The target is a MobA-like NTP transferase domain-containing protein from Pseudomonadota. The site combines strand residues, neighboring loops and flanking helices, and the binder is a nanobody of 120 residues.

Target sequence: MTSAAMTSMMSRTAIILVASGLSRRFGRRDKLTANLAGRPLVEHAARAIATLNPLTRVAVCPSGSPAIGEQLIDRFVIAVNKKPKQGLGHSIALGAQIALQFKPDQIMVCMGDMPFIEPWLLEAIAARRANGDADIVHAGGPDRPHPPTIFGPACFEQLAALDGDDGAKALLKSNSLRVVAFSGPAPLLLDVDTRDDLELAHRQIDIRTRYAERREMPAALRVPVPGPRLAHETQIDPATGDPRVRSKALGAG

Starting nanobody: QVKLQQSGGGLVQPGGSLRLSCAASESLRRVYRAGWYRQAPGNQRELVATINREGGTNYADSVKGRFTISRDNAKNTVYLQMNNLEPGDTAVYYCNLFPNSVYTDNGFYWGQGTQVTVSS

Folding the sequences together gives this model.
């Protein structure tokens, strides 16, 4: 699959970011607004999605926690959930009801508590479904479904009607739908449910930062480099204006 | 509730120009996407042009280079400038918008429609 073809499939994909959890307690912030490396937890998943150009970006946010919607409103249409206690299924259904108004060819569901999802993973899952005959592709292993999950048209009516705490579990276990596991890298699928999970997420970011720093050239030989994962673009040498050096010149800076 | 009031339209000869307007009762800063659609008799309603919050535009292939969507946030108005009109552009034109925040019983809000007729 070429890069242009992957971008084309994304332009027919609606992405739902579920940000309507029930983890708030007295004296504590909602987990989605908790700090992770200088940003609210939800912003990590949101930034990954915002680098993509899908048909639409829908964030399902609770009406009782406007701070979550405020983090997302510049890049997402906000589907306001007045009944967050009705569970994950209800949240997905609200997102699907909004997403379907844009007439997508497929719907991807992402969770706001998964800070390490990356744009390439989302694109790969979308391409895996679009290029095959699967009704559903999820990021987990064959015996352990895990979001992000992408759904084809056979699922749309049921997605928009989900309720309860189990999310799309019945769809994933259906005998009449073809469900395929993408088996994405486990570190990208880390979800944050507890303070211990948040601490693990902090350590994961620290490890990634140290790895990136060790790959940098010594300052005396270094050319300025864009942020990580910007390797695939045409680059211009700012000193010469010469365009031949593409993003593959990562070793120079 | 968002209300949309359309104006403009009418009868024009081929090669002529028209400008459609769509005044919104809500601030365009609270709009995720605005657009123009058209529907000729016997056809489904089709997308003509969209404009997002940042001013990014998208056009149907049949109108590229001839039509321009724009917005004026101070007047809460979305415009469609239609140049070099052809008989195939004859349709009822509808503006719509999608707000930044919605409930499921809300979604696209539609204007009342404006007839555009291109005939010699």

Numbering runs sequentially along each chain, without an antibody scheme. All structures and effects on binding are computed, not measured. The starting nanobody is the first incumbent, the design each mutant is built from and compared with.

The first mutant combines R33Q, T57I and V102I. The binder's R33 rests on target F102, T57 has no steady partner, and V102 pairs its backbone with target I78 and V80. Here's the takeaway: predicted binding improves greatly, and all three substitutions enter the incumbent.

The pose shifts. Q33 hydrogen-bonds to target T56 and the L55 backbone, the binder's I57 bonds through its backbone to target N53, and I102 settles against target P66, G69, E70 and I73. The binder's Y32 trades target T56 for R57 and the R75 backbone. The gain may come from this whole reseating, so no single substitution gets the credit.

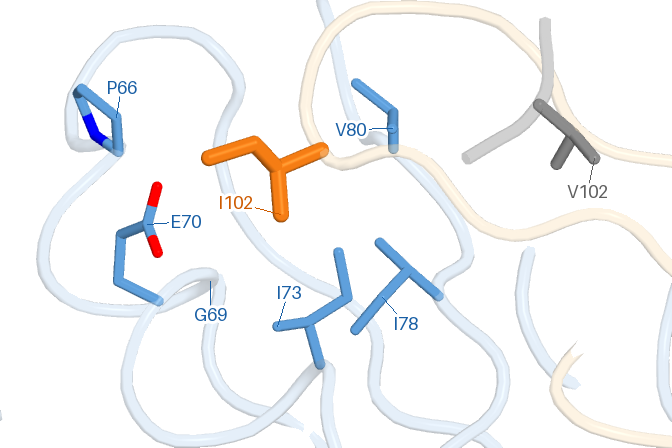
V102I near target P66, G69, E70, I73, I78 and V80, with the old binder laid onto the new pose, the old side chain gray, the new one orange and target residues blue. In every panel, a dashed line is a polar contact in that particular model; only those that persist from model to model count as bonds in the text.

Next come Q33Y, R53S and F108N. The binder's Q33 bonds to target L55 and T56, its R53 forms a salt bridge with target D74, and F108 lies against target Q101 and F102. The binder with these substitutions is a weaker predicted hit than the incumbent. Y33 keeps a bond to target T56 and N108 bonds to Q101, but serine only grazes D74. Losing the charge pair and the ring at binder position 108 may outweigh the new contacts.

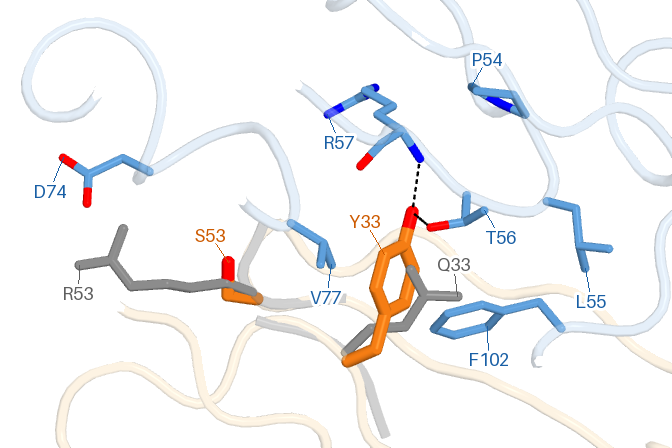
Q33Y and R53S with target L55, T56, R57, D74, V77 and F102.

Q33F, N106V and G107Y alter the same glutamine, an asparagine bonded to the target's I78 backbone, and a glycine with no lasting contact. If they are engineered into this binder, the target is expected to find it a far looser partner. F33 still meets target F102, V106 hardly reaches I78, and Y107 finds no partner. Neither phenylalanine nor valine has a side chain that can hydrogen-bond, which may explain the cost.

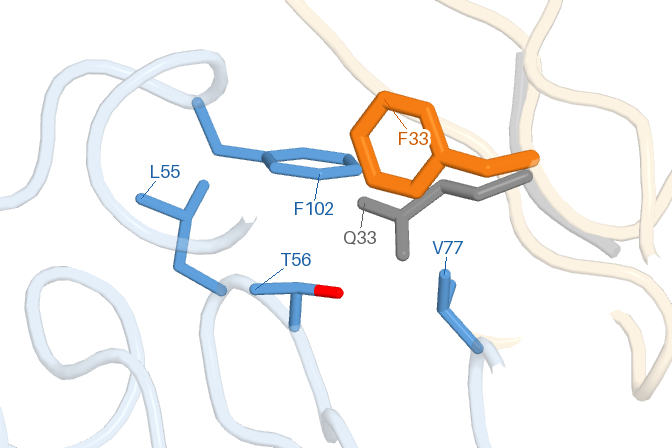
Q33F with target L55, T56, V77 and F102.

Let's talk about E54W with N106V. The binder's E54 forms a salt bridge with target R57 and leans on R75, while N106 bonds to target I78. The pair is predicted to hurt binding badly. Tryptophan touches both arginines but offers no countercharge, valine again loses the I78 bond, and the binder's Y32 loses its bond to target R75. An acid probably suits this basic patch better.

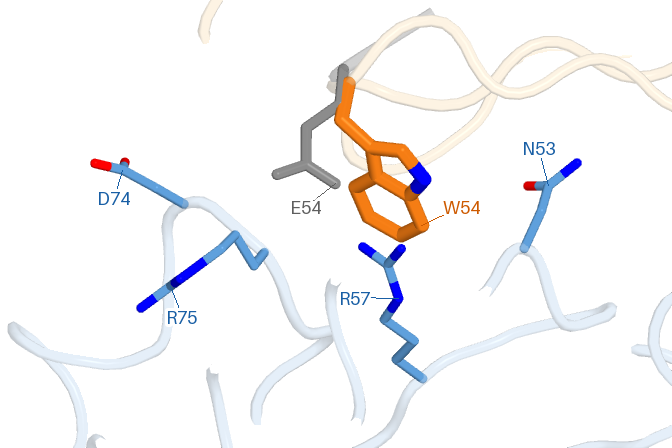
E54W with target N53, R57, D74 and R75.

The binder's N100 hydrogen-bonds to the backbone of target I73, F76 and I78. N100D changes it, while N106G and F108D replace residues that meet target I78 and the Q101–F102 pair, respectively. Together they likely make a much looser binder than the incumbent. The mutant cannot be placed reliably, so its contacts are unknown. In general, an aspartate side chain cannot donate hydrogen bonds to backbone carbonyls, and its charge is costly beside nonpolar groups.

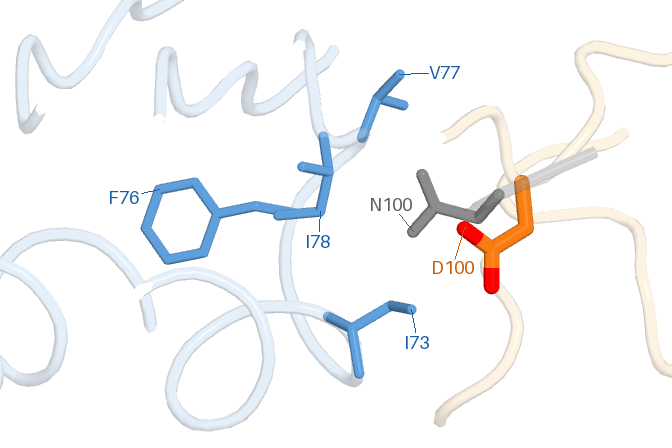
N100D with target I73, F76, V77 and I78.

G56T, I102L and D105I replace a glycine that brushes target N53, the isoleucine against target P66 and I73, and an aspartate salt-bridged to target K82. The takeaway here is that predicted binding deteriorates. T56 and I105 of the binder hold no steady contacts, and L102 exchanges target P66 for I78. The pose moves, returning the binder's Y32 to target T56. Either the lost salt bridge or leucine's different branching could contribute.

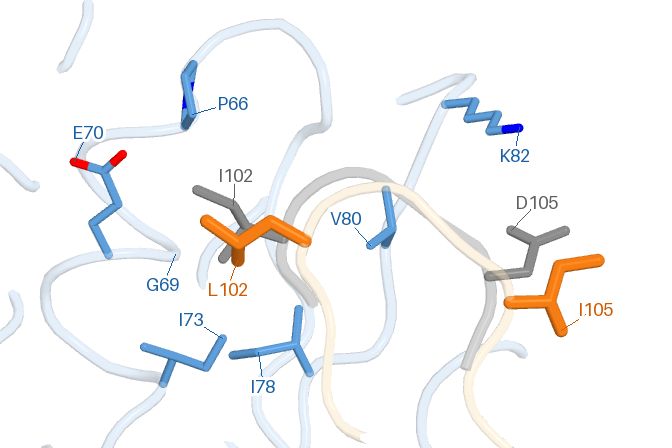
I102L and D105I with target P66, G69, E70, I73, I78, V80 and K82.

Another mutant carries Y32K, I102W and N106F. The binder's Y32 bonds to target R57 and lies along D74 through V77, I102 sits by target G69 and I73, and N106 bonds to target I78. This binder is a much weaker predicted hit than the incumbent. No dependable pose emerges. Lysine might be repelled by the target's R57 and R75, and the new rings might not fit.

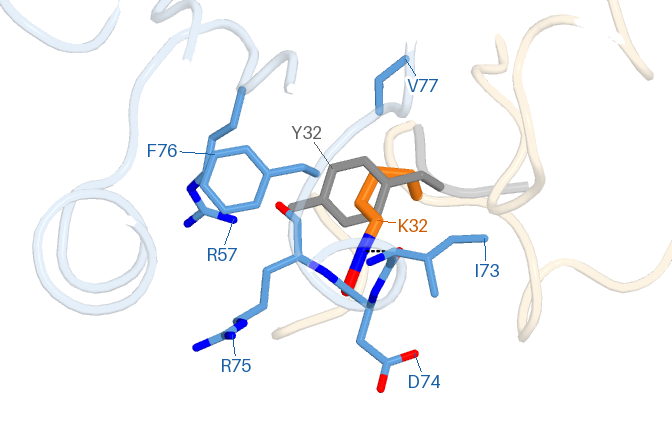
Y32K with target R57, I73, D74, R75, F76 and V77.

G56Y, S101F and I102W put aromatic rings in place of the glycine near target N53, a serine skimming target I73, I78 and V80, and the isoleucine by target G69. With these built in, the target should find the binder a far looser partner, according to the prediction. The placement is again uncertain. Crowding from adjacent rings in CDR3 is plausible, though there are no contacts to confirm it.

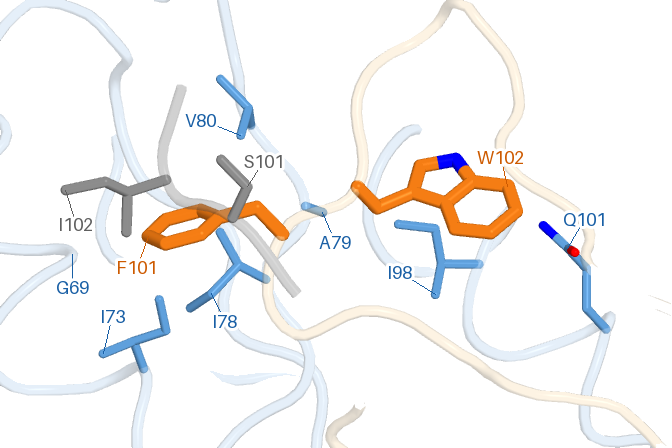
I102W and S101F, with the mutant laid onto the earlier design's pose, near target G69, I73, I78, V80, I98 and Q101.

Consider Y32K alongside N58F and I102Y. Besides the tyrosine at target R57 and the isoleucine at target I73, this replaces the binder's N58, which touches target S11 and bonds to the P54 backbone. The set is predicted to hurt binding severely, and it yields no trustworthy pose. Every mutant so far with a ring at binder position 102 has this problem, suggesting limited room, although each carries other substitutions.

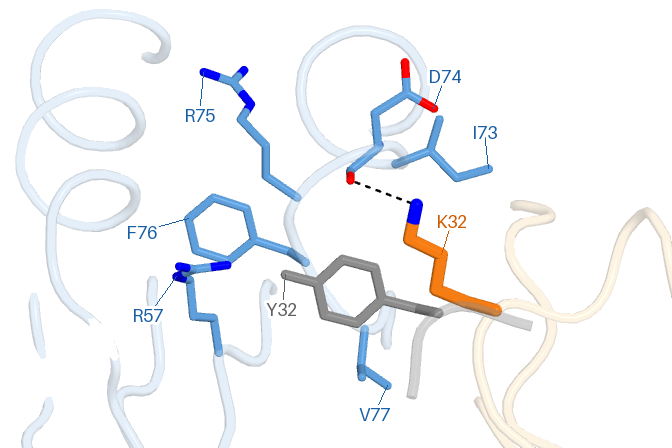
Y32K beside target R57, D74, R75, F76 and V77.

Q33F and G56Y return with F98Y. The binder's Q33 bonds to target L55 and T56, G56 grazes target N53, and F98 nestles among target V77, I98 and F102. The substitutions likely make the binder far looser than the incumbent. Y56 now rests on target N53, and Y98 bonds to the target's I78 backbone but leaves F102. F33 again lacks glutamine's hydrogen bonds, a possible liability shared with the earlier Q33F mutant.

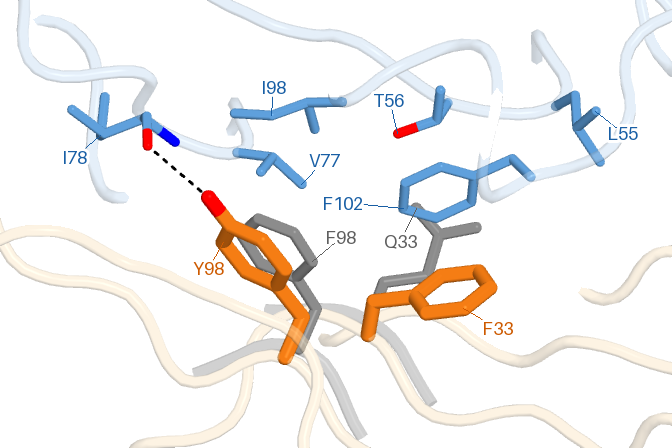
F98Y and Q33F with target L55, T56, V77, I78, I98 and F102.

R29S, N106G and F108M change an arginine with no steady contact, the asparagine bonded to target I78, and the ring against target Q101 and F102. Here's the takeaway for this trio: computed binding improves, and all three are carried forward.

S29 stays free of the target, and G106 gives up the I78 bond. M108 keeps phenylalanine's partners and adds a backbone bond to target Q101, while the binder's framework Y37 gains contacts with target K103 and the F102 backbone. Flexible, nonpolar methionine may allow closer seating. The N106 bond appears dispensable, so its loss alone is a poor explanation for the earlier setbacks.

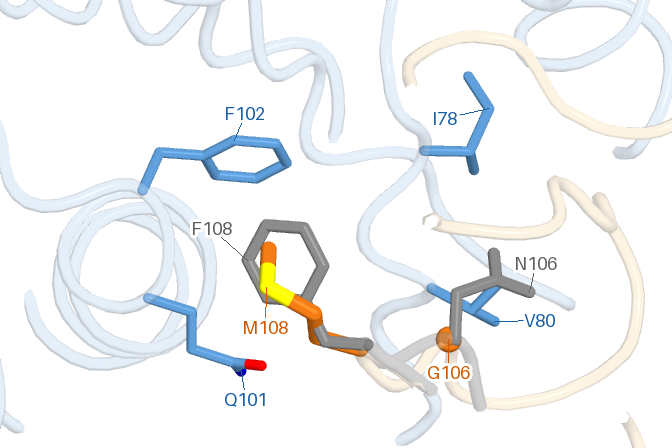
F108M and N106G with target I78, V80, Q101 and F102.

I57T, F98T and G107K follow. The binder's I57 bonds through its backbone to target N53, F98 fills the patch at target V77, I98 and F102, and G107 brushes target Q101. The binder with this set is modelled as a weaker hit than the incumbent. Threonine preserves the N53 bond and K107 finds no partner, but T98 no longer reaches target I98. Underfilling that hydrophobic patch is a plausible cause.

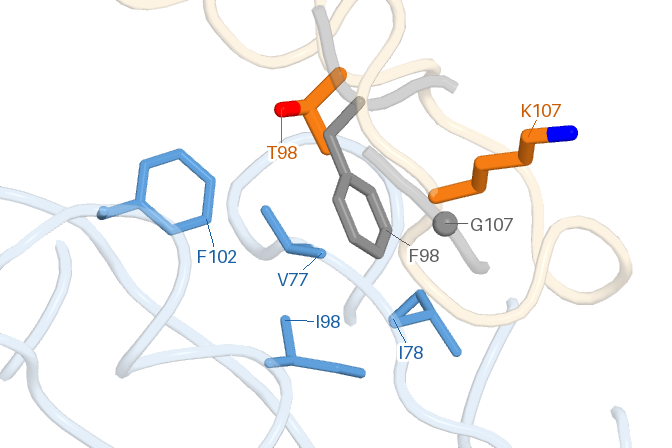
F98T and G107K with target V77, I78, I98 and F102.

F98W and S101L enlarge that same phenylalanine and the serine lying lightly against target I73, I78 and V80. If both are introduced, the target is predicted to find the binder a much looser partner. W98 keeps the old contacts and adds target Q101, while L101 only skims V80. Elsewhere, the binder's Y37 stops leaning on target F102, and its I102 leaves target P66. The added bulk may push these neighbors out of place.

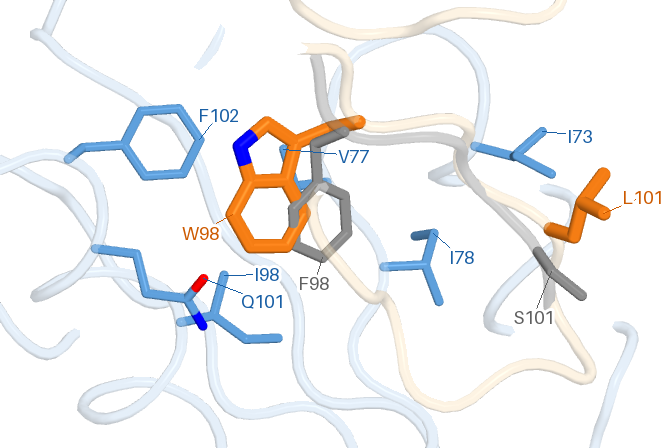
F98W and S101L with target I73, V77, I78, I98, Q101 and F102.

Let's turn to R53N, N100V and S101I. The binder's R53 pairs with target D74, N100 bonds to the backbone of target I73, F76 and I78, and S101 sits loosely nearby. These substitutions are predicted to hurt binding greatly. N53 of the binder bonds to the target's D74 backbone, I101 meets target I73 and I78, and V100 keeps a backbone pairing with I78. The binder's I102 pairs with target I78 and V80, as the original valine did. Presumably this cannot replace the salt bridge and asparagine's amide.

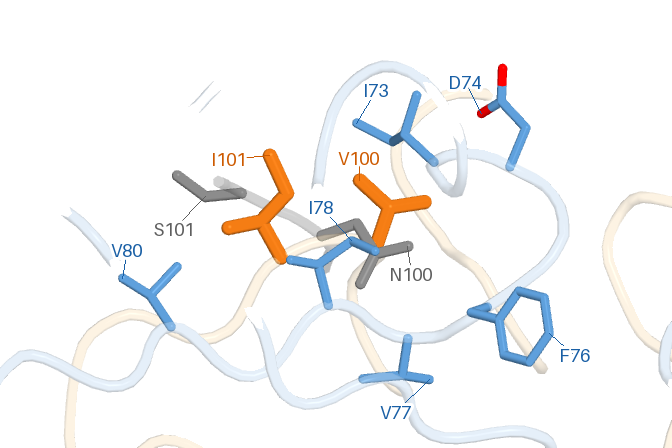
N100V and S101I with target I73, D74, F76, V77, I78 and V80.

I57L and P99V alter the residue whose backbone bonds to target N53 and a proline with no steady target contact. They likely make a tighter binder than the incumbent, and both are kept. Leucine retains the bond, and valine remains out of contact. The contacts do not explain the gain, though replacing proline could let CDR3 adjust its shape.

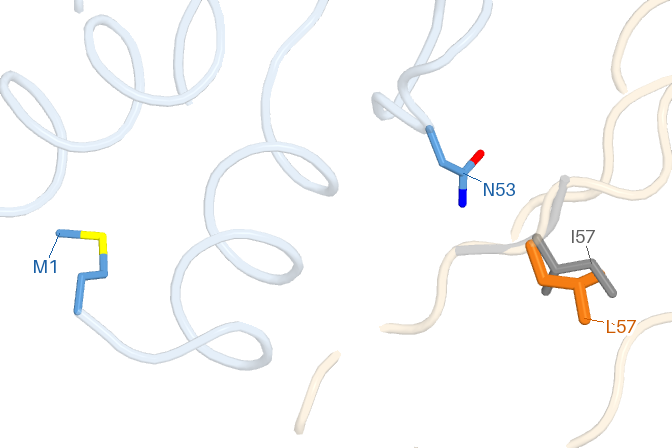
I57L with target M1 and N53.

Y32M, F98D and Y103H replace the tyrosine bonded to target R57 and R75, the phenylalanine among target V77, I98 and F102, and a tyrosine grazing target V80. The takeaway is that predicted binding deteriorates sharply. M32 still covers target D74 through V77 but loses the hydrogen bonds, D98 retains only V77, and H103 remains peripheral. The missing bonds and a charge in the hydrophobic patch are both probable costs.

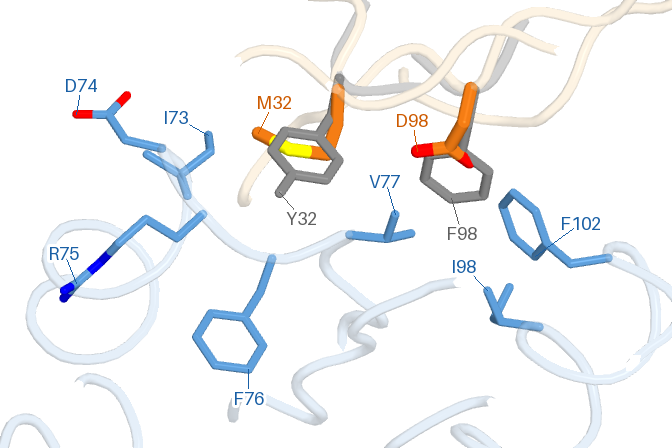
Y32M and F98D with target I73, D74, R75, F76, V77, I98 and F102.

The best design overall carries R29S, R33Q, T57L, P99V, V102I, N106G and F108M. It is predicted to bind far better than the start, with a confidently modelled interface.

Final nanobody: QVKLQQSGGGLVQPGGSLRLSCAASESLSRVYQAGWYRQAPGNQRELVATINREGGLNYADSVKGRFTISRDNAKNTVYLQMNNLEPGDTAVYYCNLFVNSIYTDGGMYWGQGTQVTVSS

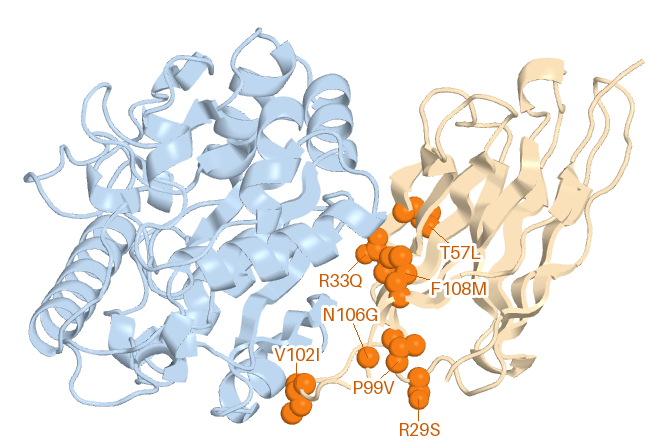
The whole final complex, with the target pale blue, the binder pale orange and side chains that differ from the start as orange spheres.

Since substitutions always came in groups, preferences at single positions remain inferences. The predictions favor well-fitted nonpolar side chains on the binder: phenylalanine at 98 for target V77, I98 and F102, methionine at 108 for target Q101 and F102, and isoleucine at 102 for target P66 through I73.

Around these, they favor precise hydrogen bonding, with binder Y32 at target R57 and R75, Q33 at target L55 and T56, and N100 along the target's I73, F76 and I78 backbone. The binder's R53 and E54 supply countercharges for target D74 and R57, while its Y37, L57 and N58 extend the interface. The predictions disfavor charges at binder positions 32, 98, 100 and 108, aromatic rings at 33 and 102, extra bulk at 101, and a side chain either larger or smaller than phenylalanine at 98.